Side-chain changes in a minibinder against a lipocalin/cytosolic fatty-acid binding domain-containing protein

The surface covered by the binder ran from a largely hydrophobic pair of helices, across a loop bearing a phenylalanine, to strands rich in polar and charged side chains. It belonged to a lipocalin/cytosolic fatty-acid binding domain-containing protein, and the binder was a 69-residue chain of three helices.

Target sequence: MDKFYGSWTQESCDNVDAFLCALKIGFLLRTAAKTQTPTVEFSAEGDVITFKTMTTFKTDQVEFELGKEFAEKRLDGVMVQTTAVLQDDALVFHKEGDKPYTVTFSVKGEKLEVKYVIGNVVATRTLTKN

Starting binder sequence: SPTPAQRREHAETARQAIYLADIVLRKAPLSDDQRRETERLRDRARDHPDAAYPQNSRLIDVVFRFLKQ

The two are predicted to dock like this:
Amino acid sequence: MDKFYGSWTQESCDNVDAFLCALKIGFLLRTAAKTQTPTVEFSAEGDVITFKTMTTFKTDQVEFELGKEFAEKRLDGVMVQTTAVLQDDALVFHKEGDKPYTVTFSVKGEKLEVKYVIGNVVATRTLTKN
Amino acid sequence: SPTPAQRREHAETARQAIYLADIVLRKAPLSDDQRRETERLRDRARDHPDAAYPQNSRLIDVVFRFLKQ
């Protein structure tokens, strides 16, 4: 986890429209989401990890522990169970539900790469360390 | 009818929805129908913030949850 801690700002993304379409998100919401460049932060106290997301108009966070299921709202508002694990130096979120998908965070130098996989759709975000 | 606290929340959420709609109208390649739909959403948020709150709230929630994912 140590390499994930700190603050990261999105610099680019790829194929995110296809990922959002797989979750049945309409054009307005997809278009609006693509205009935003968030800052994210990982921090921890004991076994509790905090993942914080910040934009110009809103800040939010989720707390979790590795290997322990937690409930969260999926992008479309549906409550799902999520488990986060470290696998091969990557942080992998397994999101359950009727449309299961994974989100994988990987640190490559000063870059944080985020990979979304739902069915055969793959989307990515790349963030840089602040 | 909404409380004063709820009206403040509805108005703030409307401001956020208007902000996002205006960005979409300025920056996105929209069909005529998409442009009209986006303008209608923005105008409703401006003119009827209490009635539009479910739609405005969904817009903000979806946009922010994607950024959080």

All structures and shifts in binding described here were computed, and none was checked by experiment. Each variant carried one change and was compared with the reference, the best design up to that point, which was initially the starting binder.

The change V24->N, in the binder's first helix, decreased predicted affinity. Valine had rested against target L28, T31 and A32, whereas the variant could not be placed reliably on the target. A polar amide was probably a poor match for this mostly nonpolar patch.

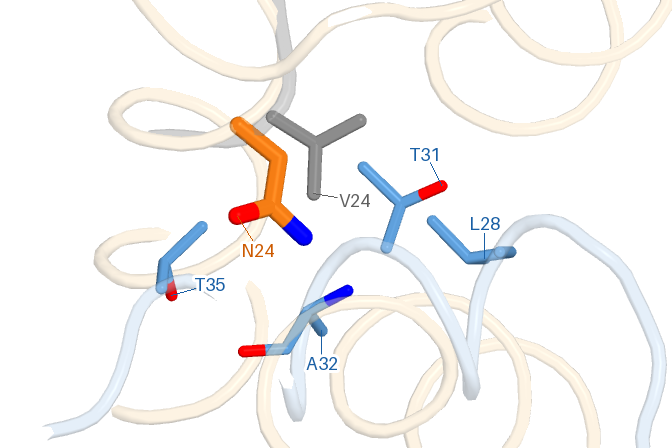
V24->N, laid onto the reference pose, near target L28, T31, A32 and T35, with the old side chain gray, the new one orange and target residues blue. Only one of the repeated predictions is pictured each time, with dashes for its possible hydrogen bonds; the text goes by what most predictions agree on, which may be fewer bonds.

With I23->S, one position earlier, the modelled interaction became much stronger. Isoleucine had leaned on target T35, while serine only grazed T35 and Q36. Binder K27 now lay against target T35 and hydrogen-bonded to its backbone, and binder Y19 gained contact with target T56. The smaller side chain may have let these neighbours settle closer. This variant became the reference.

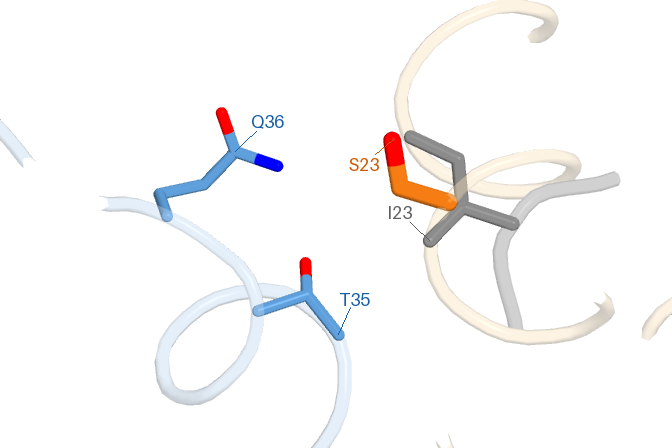
I23->S beside target T35 and Q36.

In the third helix, F64->H had a strongly negative predicted effect. Phenylalanine had spanned target T53, T55 and F57 through D60. Histidine hydrogen-bonded to T55 and still touched K58 and D60, but gave up the rest, and binder V63 lost target L29 and F57. The new bond apparently could not replace the nonpolar contact.

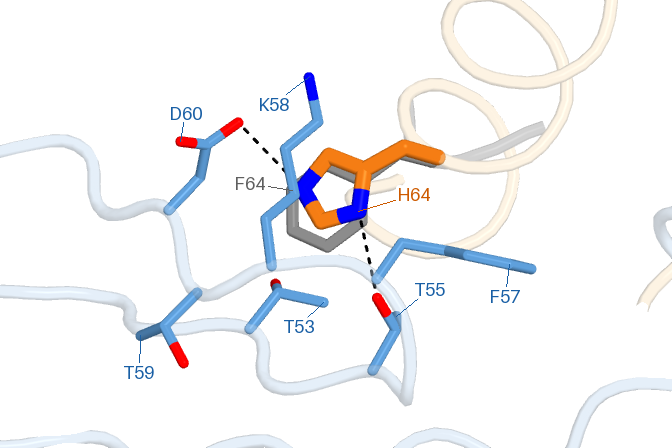
F64->H among target T53, T55, F57, K58 and D60.

At the same position, F64->D was also expected to hurt greatly. No dependable binding geometry emerged. Aspartate would remove the ring's hydrophobic surface and bring a negative charge near target D60, either of which could have contributed.

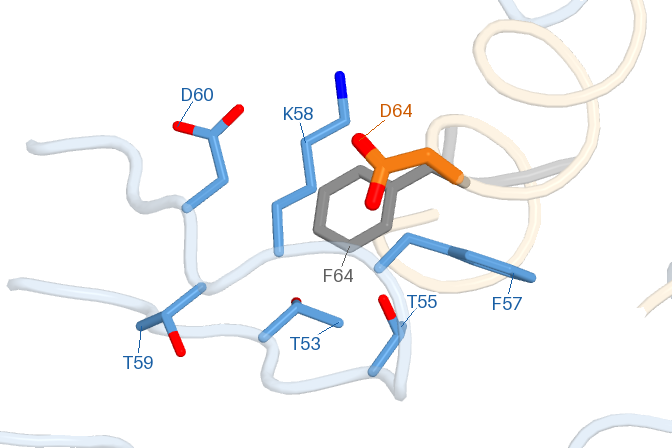
F64->D with target T55, F57, K58 and D60.

Predicted affinity fell sharply with R58->F, earlier in the third helix. Arginine had only brushed target L29, and phenylalanine made fuller contact with it. However, binder V63 lost that same leucine and binder L41 lost target L28, suggesting that the ring made room for itself at the expense of existing packing.

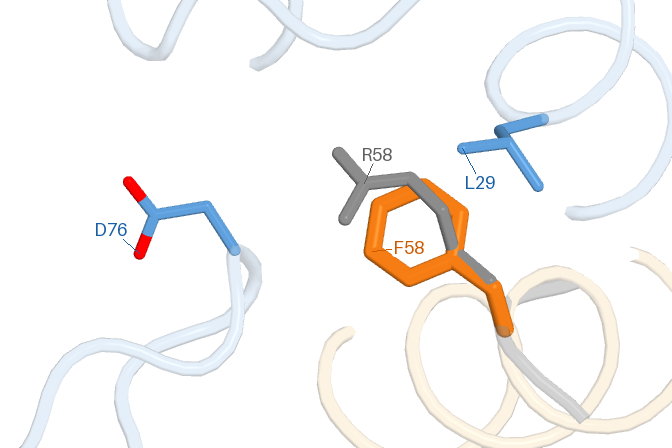
R58->F near target L29 and D76.

The second-helix change L41->K left the modelled interaction about the same. Lysine touched target L28 as leucine had, presumably through its methylene groups. Some contacts disappeared elsewhere, including that of binder T38 with target L28, without evident cost. The reference kept leucine.

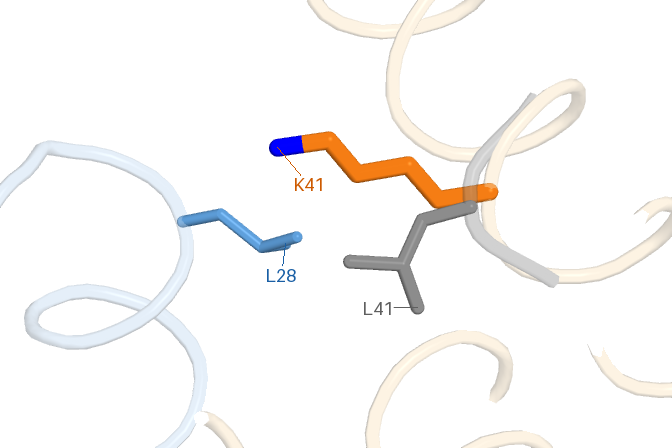
L41->K next to target L28.

Back in the first helix, V24->H made the modelled interaction far weaker. Valine's fit against target L28, T31 and A32 gave way to an uncertain placement of the binder. Histidine was plausibly both too bulky and too polar for the site.

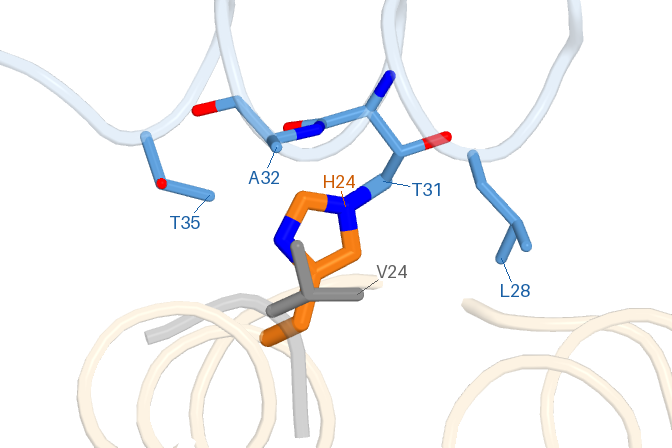
V24->H facing target L28, T31, A32 and T35.

The predicted effect of Y19->Q, in the same helix, was negative. Tyrosine had covered target T56 and F57 and hydrogen-bonded to T56, which glutamine scarcely reached. Binder S23 gained a hydrogen bond to target T35, but this seemingly did not make up for the missing ring and hydroxyl.

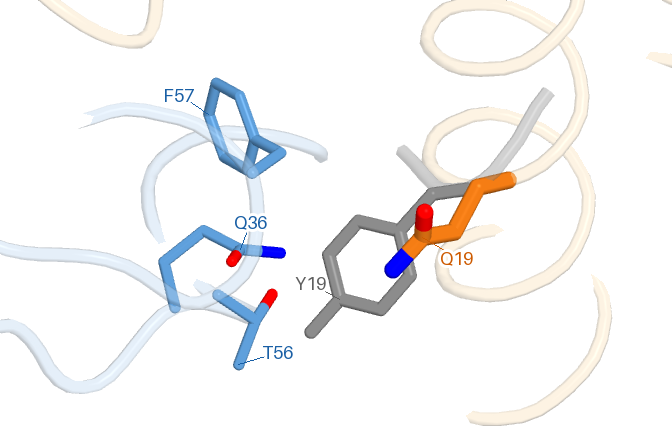
Y19->Q with target Q36, T56 and F57.

A large decrease in predicted affinity followed I60->F in the third helix. Isoleucine had sat against target F57, and the variant yielded no trustworthy arrangement of the complex. Crowding by the larger ring was a possible cause.

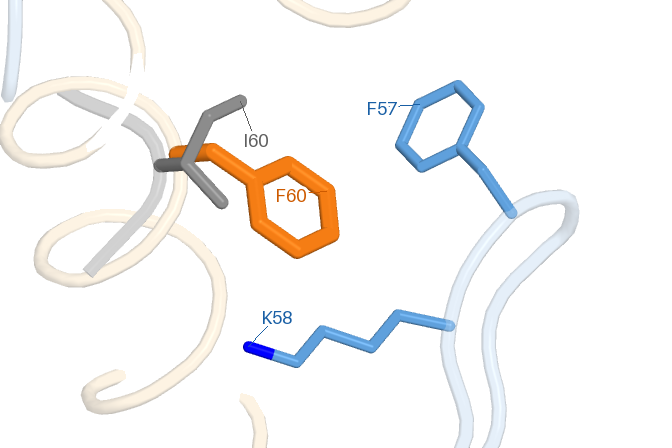
I60->F beside target F57 and K58.

The change F64->M increased predicted affinity substantially. Methionine retained target T55, F57 and K58 while releasing T53, T59 and D60. Binder K68 now packed against target D60, and binder Q69 against target Y101, although the salt bridge from binder D61 to target K58 and some packing by binder V63 were lost. A flexible yet still hydrophobic side chain may have let the binder's C-terminal end seat better. The change was carried forward alongside S23.

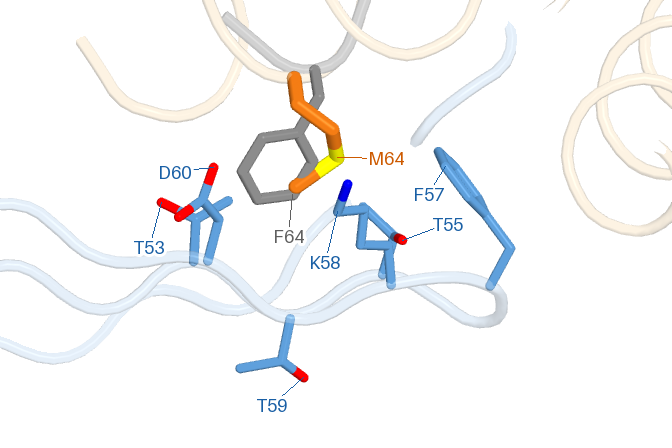
F64->M among target T53, T55, F57, K58 and D60.

At the end of the third helix, K68->R weakened the modelled interaction. Lysine had both packed against target D60 and formed a salt bridge with it. Arginine kept the bridge but shifted its packing to target F51 and V62. These contacts offered no clear reason for the decline.

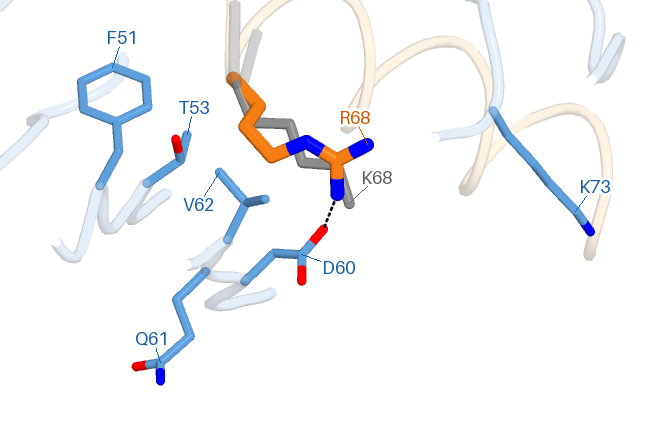
K68->R near target F51, D60 and V62.

In the second helix, Q34->I was expected to hurt considerably. Both side chains touched target F27, but with isoleucine binder L30 lost its contact with that ring, and binder Y19 and K27 lost their hydrogen bonds to the target. The branched residue may have shifted the way the first two helices met the surface.

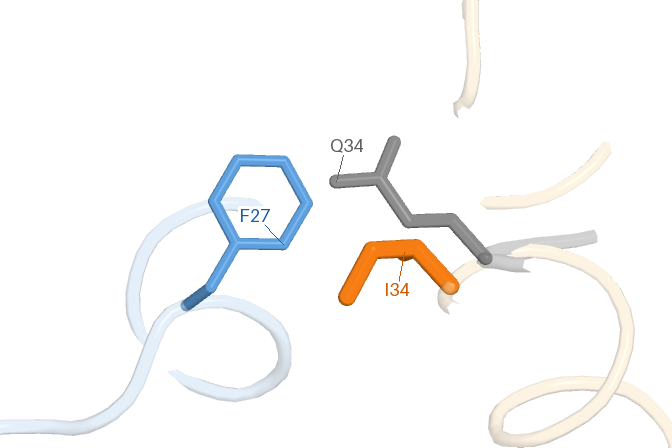
Q34->I next to target F27.

Shortening a third-helix side chain through L67->V lowered predicted affinity steeply. Leucine had lain against target Q36 and P38. Valine met P38 and T53, and its backbone hydrogen-bonded to target R125. Meanwhile binder Y19, L41 and R65 each lost a contact, so the shorter residue perhaps reached its partners only by pulling the binder out of position elsewhere.

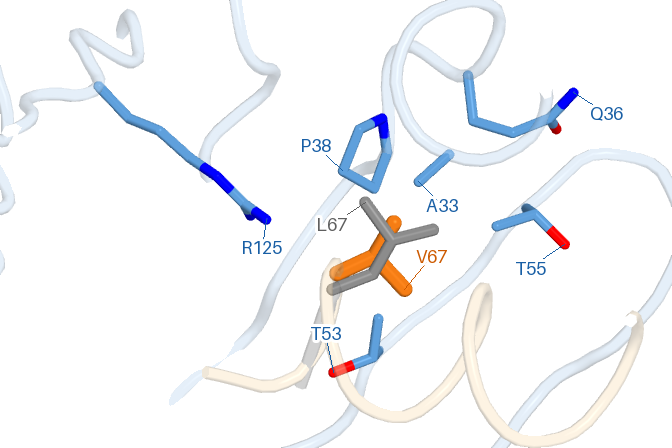
L67->V with target Q36, P38, T53 and R125.

For K27->I, in the first helix, the predicted effect was strongly negative. Isoleucine still touched target T35 but had no amino group to bond with its backbone, and the hydrogen bond from binder Y19 to target T56 also vanished. Packing alone appeared insufficient at this position.

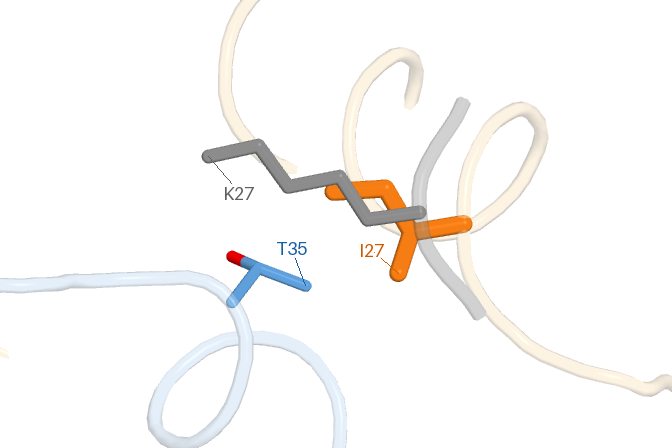
K27->I beside target T35.

The change I60->V, which removed one carbon from a third-helix side chain, was expected to help. Where isoleucine had pressed on target F57, valine only skimmed F57 and K58. No new contact elsewhere explained the gain, but together with the phenylalanine result it suggested that space here was limited. V60 joined S23 and M64 in the reference.

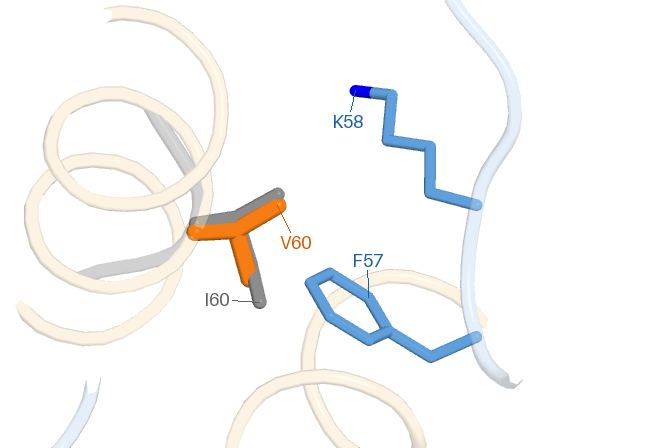
I60->V beside target F57 and K58.

With V24->K, predicted affinity dropped a long way. As with asparagine and histidine, the binder's position on the target became uncertain. The patch formed by target L28, T31 and A32 offered no partner for a charge, and all three results were consistent with a preference for a small nonpolar residue.

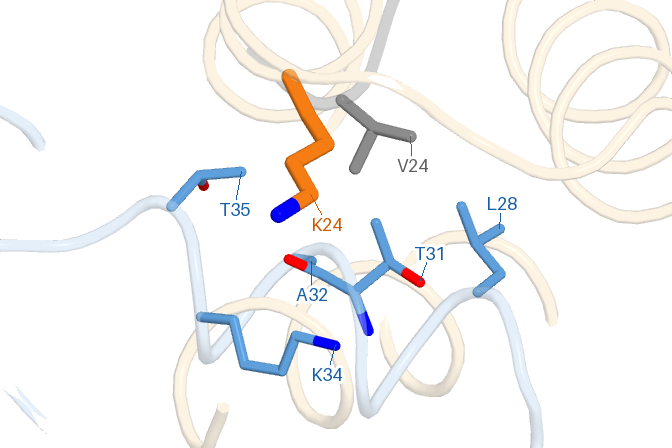
V24->K, laid onto the reference pose, near target L28, T31, A32 and K34.

The modelled interaction became much weaker with R65->L in the third helix. Leucine kept contact with target K73 and L75 and removed a positive charge close to K73, which gained a salt bridge with binder D61. However, arginine's hydrogen bond to the backbone of target L75 was lost, as was the packing of binder Q69 against target Y101. These losses probably outweighed any electrostatic relief.

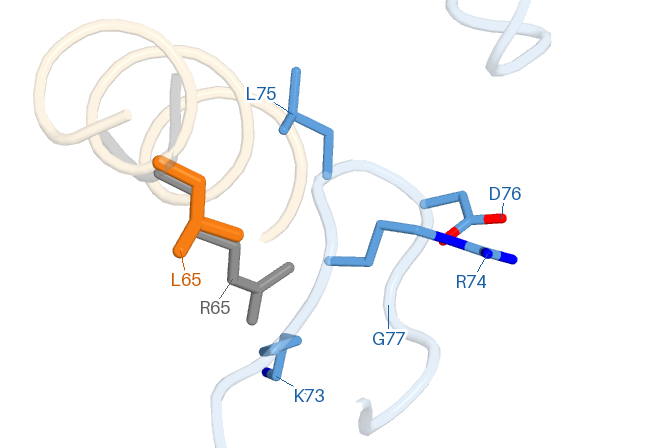
R65->L along target K73, R74, L75 and D76.

Nearby in the binder, V62->F had an essentially neutral predicted effect. Phenylalanine added target L20 and L75 to valine's partners, I25 and L29, but binder R58, R65 and F66 each surrendered a packing contact. Gains and losses may have cancelled, and valine was retained.

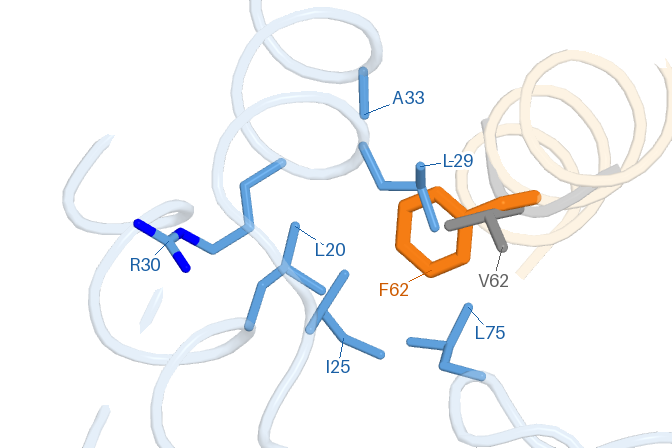
V62->F among target L20, I25, L29 and L75.

Predicted affinity was about unchanged by D61->E, also in the third helix. Aspartate had made only marginal contact with target K58 in this reference, and glutamate found no lasting partner. A charge-preserving change at so peripheral a position presumably mattered little, and it was not kept.

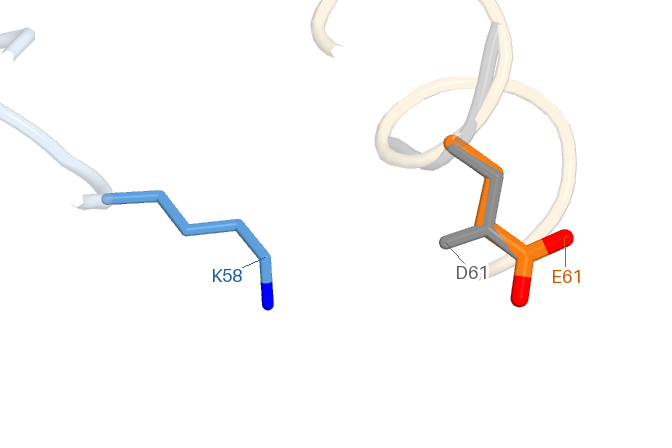
D61->E near target K58.

The best design overall combined I23->S, F64->M and I60->V. Its modelled interaction was far stronger than that of the starting binder, and its interface was predicted with confidence.

Final binder sequence: SPTPAQRREHAETARQAIYLADSVLRKAPLSDDQRRETERLRDRARDHPDAAYPQNSRLVDVVMRFLKQ

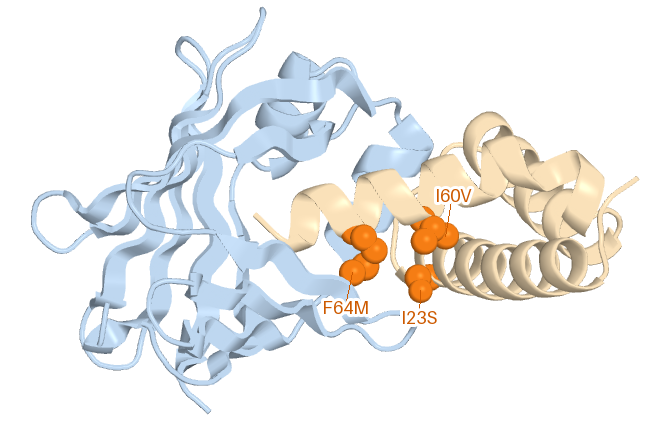
The whole final complex, with the target pale blue, the binder pale orange and the changed binder side chains S23, V60 and M64 as orange spheres.

Taken together, the predictions favored a binder that laid nonpolar side chains on the target's helices: a compact valine at position 24, supported by binder L30, L59, V62, V63 and F66. Around the loop bearing target F57, they favored tyrosine at binder position 19, a small valine at 60 and a flexible methionine at 64. Serine suited position 23 beside target T35, leucine suited 67 against target Q36 and P38, and glutamine suited 34 beside target F27.

The favored polar anchors were binder K27 and R65, which bonded to the target backbone at T35 and L75, and binder K68, which paired with target D60. Binder Q69 hydrogen-bonded to target K95 and Y101, though it was never varied. Binder positions 41, 61 and 62 tolerated the replacements tried. The predictions argued against polar or charged residues at 24 and 64, phenylalanine at 58 and 60, and exchanging the hydrogen-bond donors at 27 and 65 for purely hydrophobic side chains.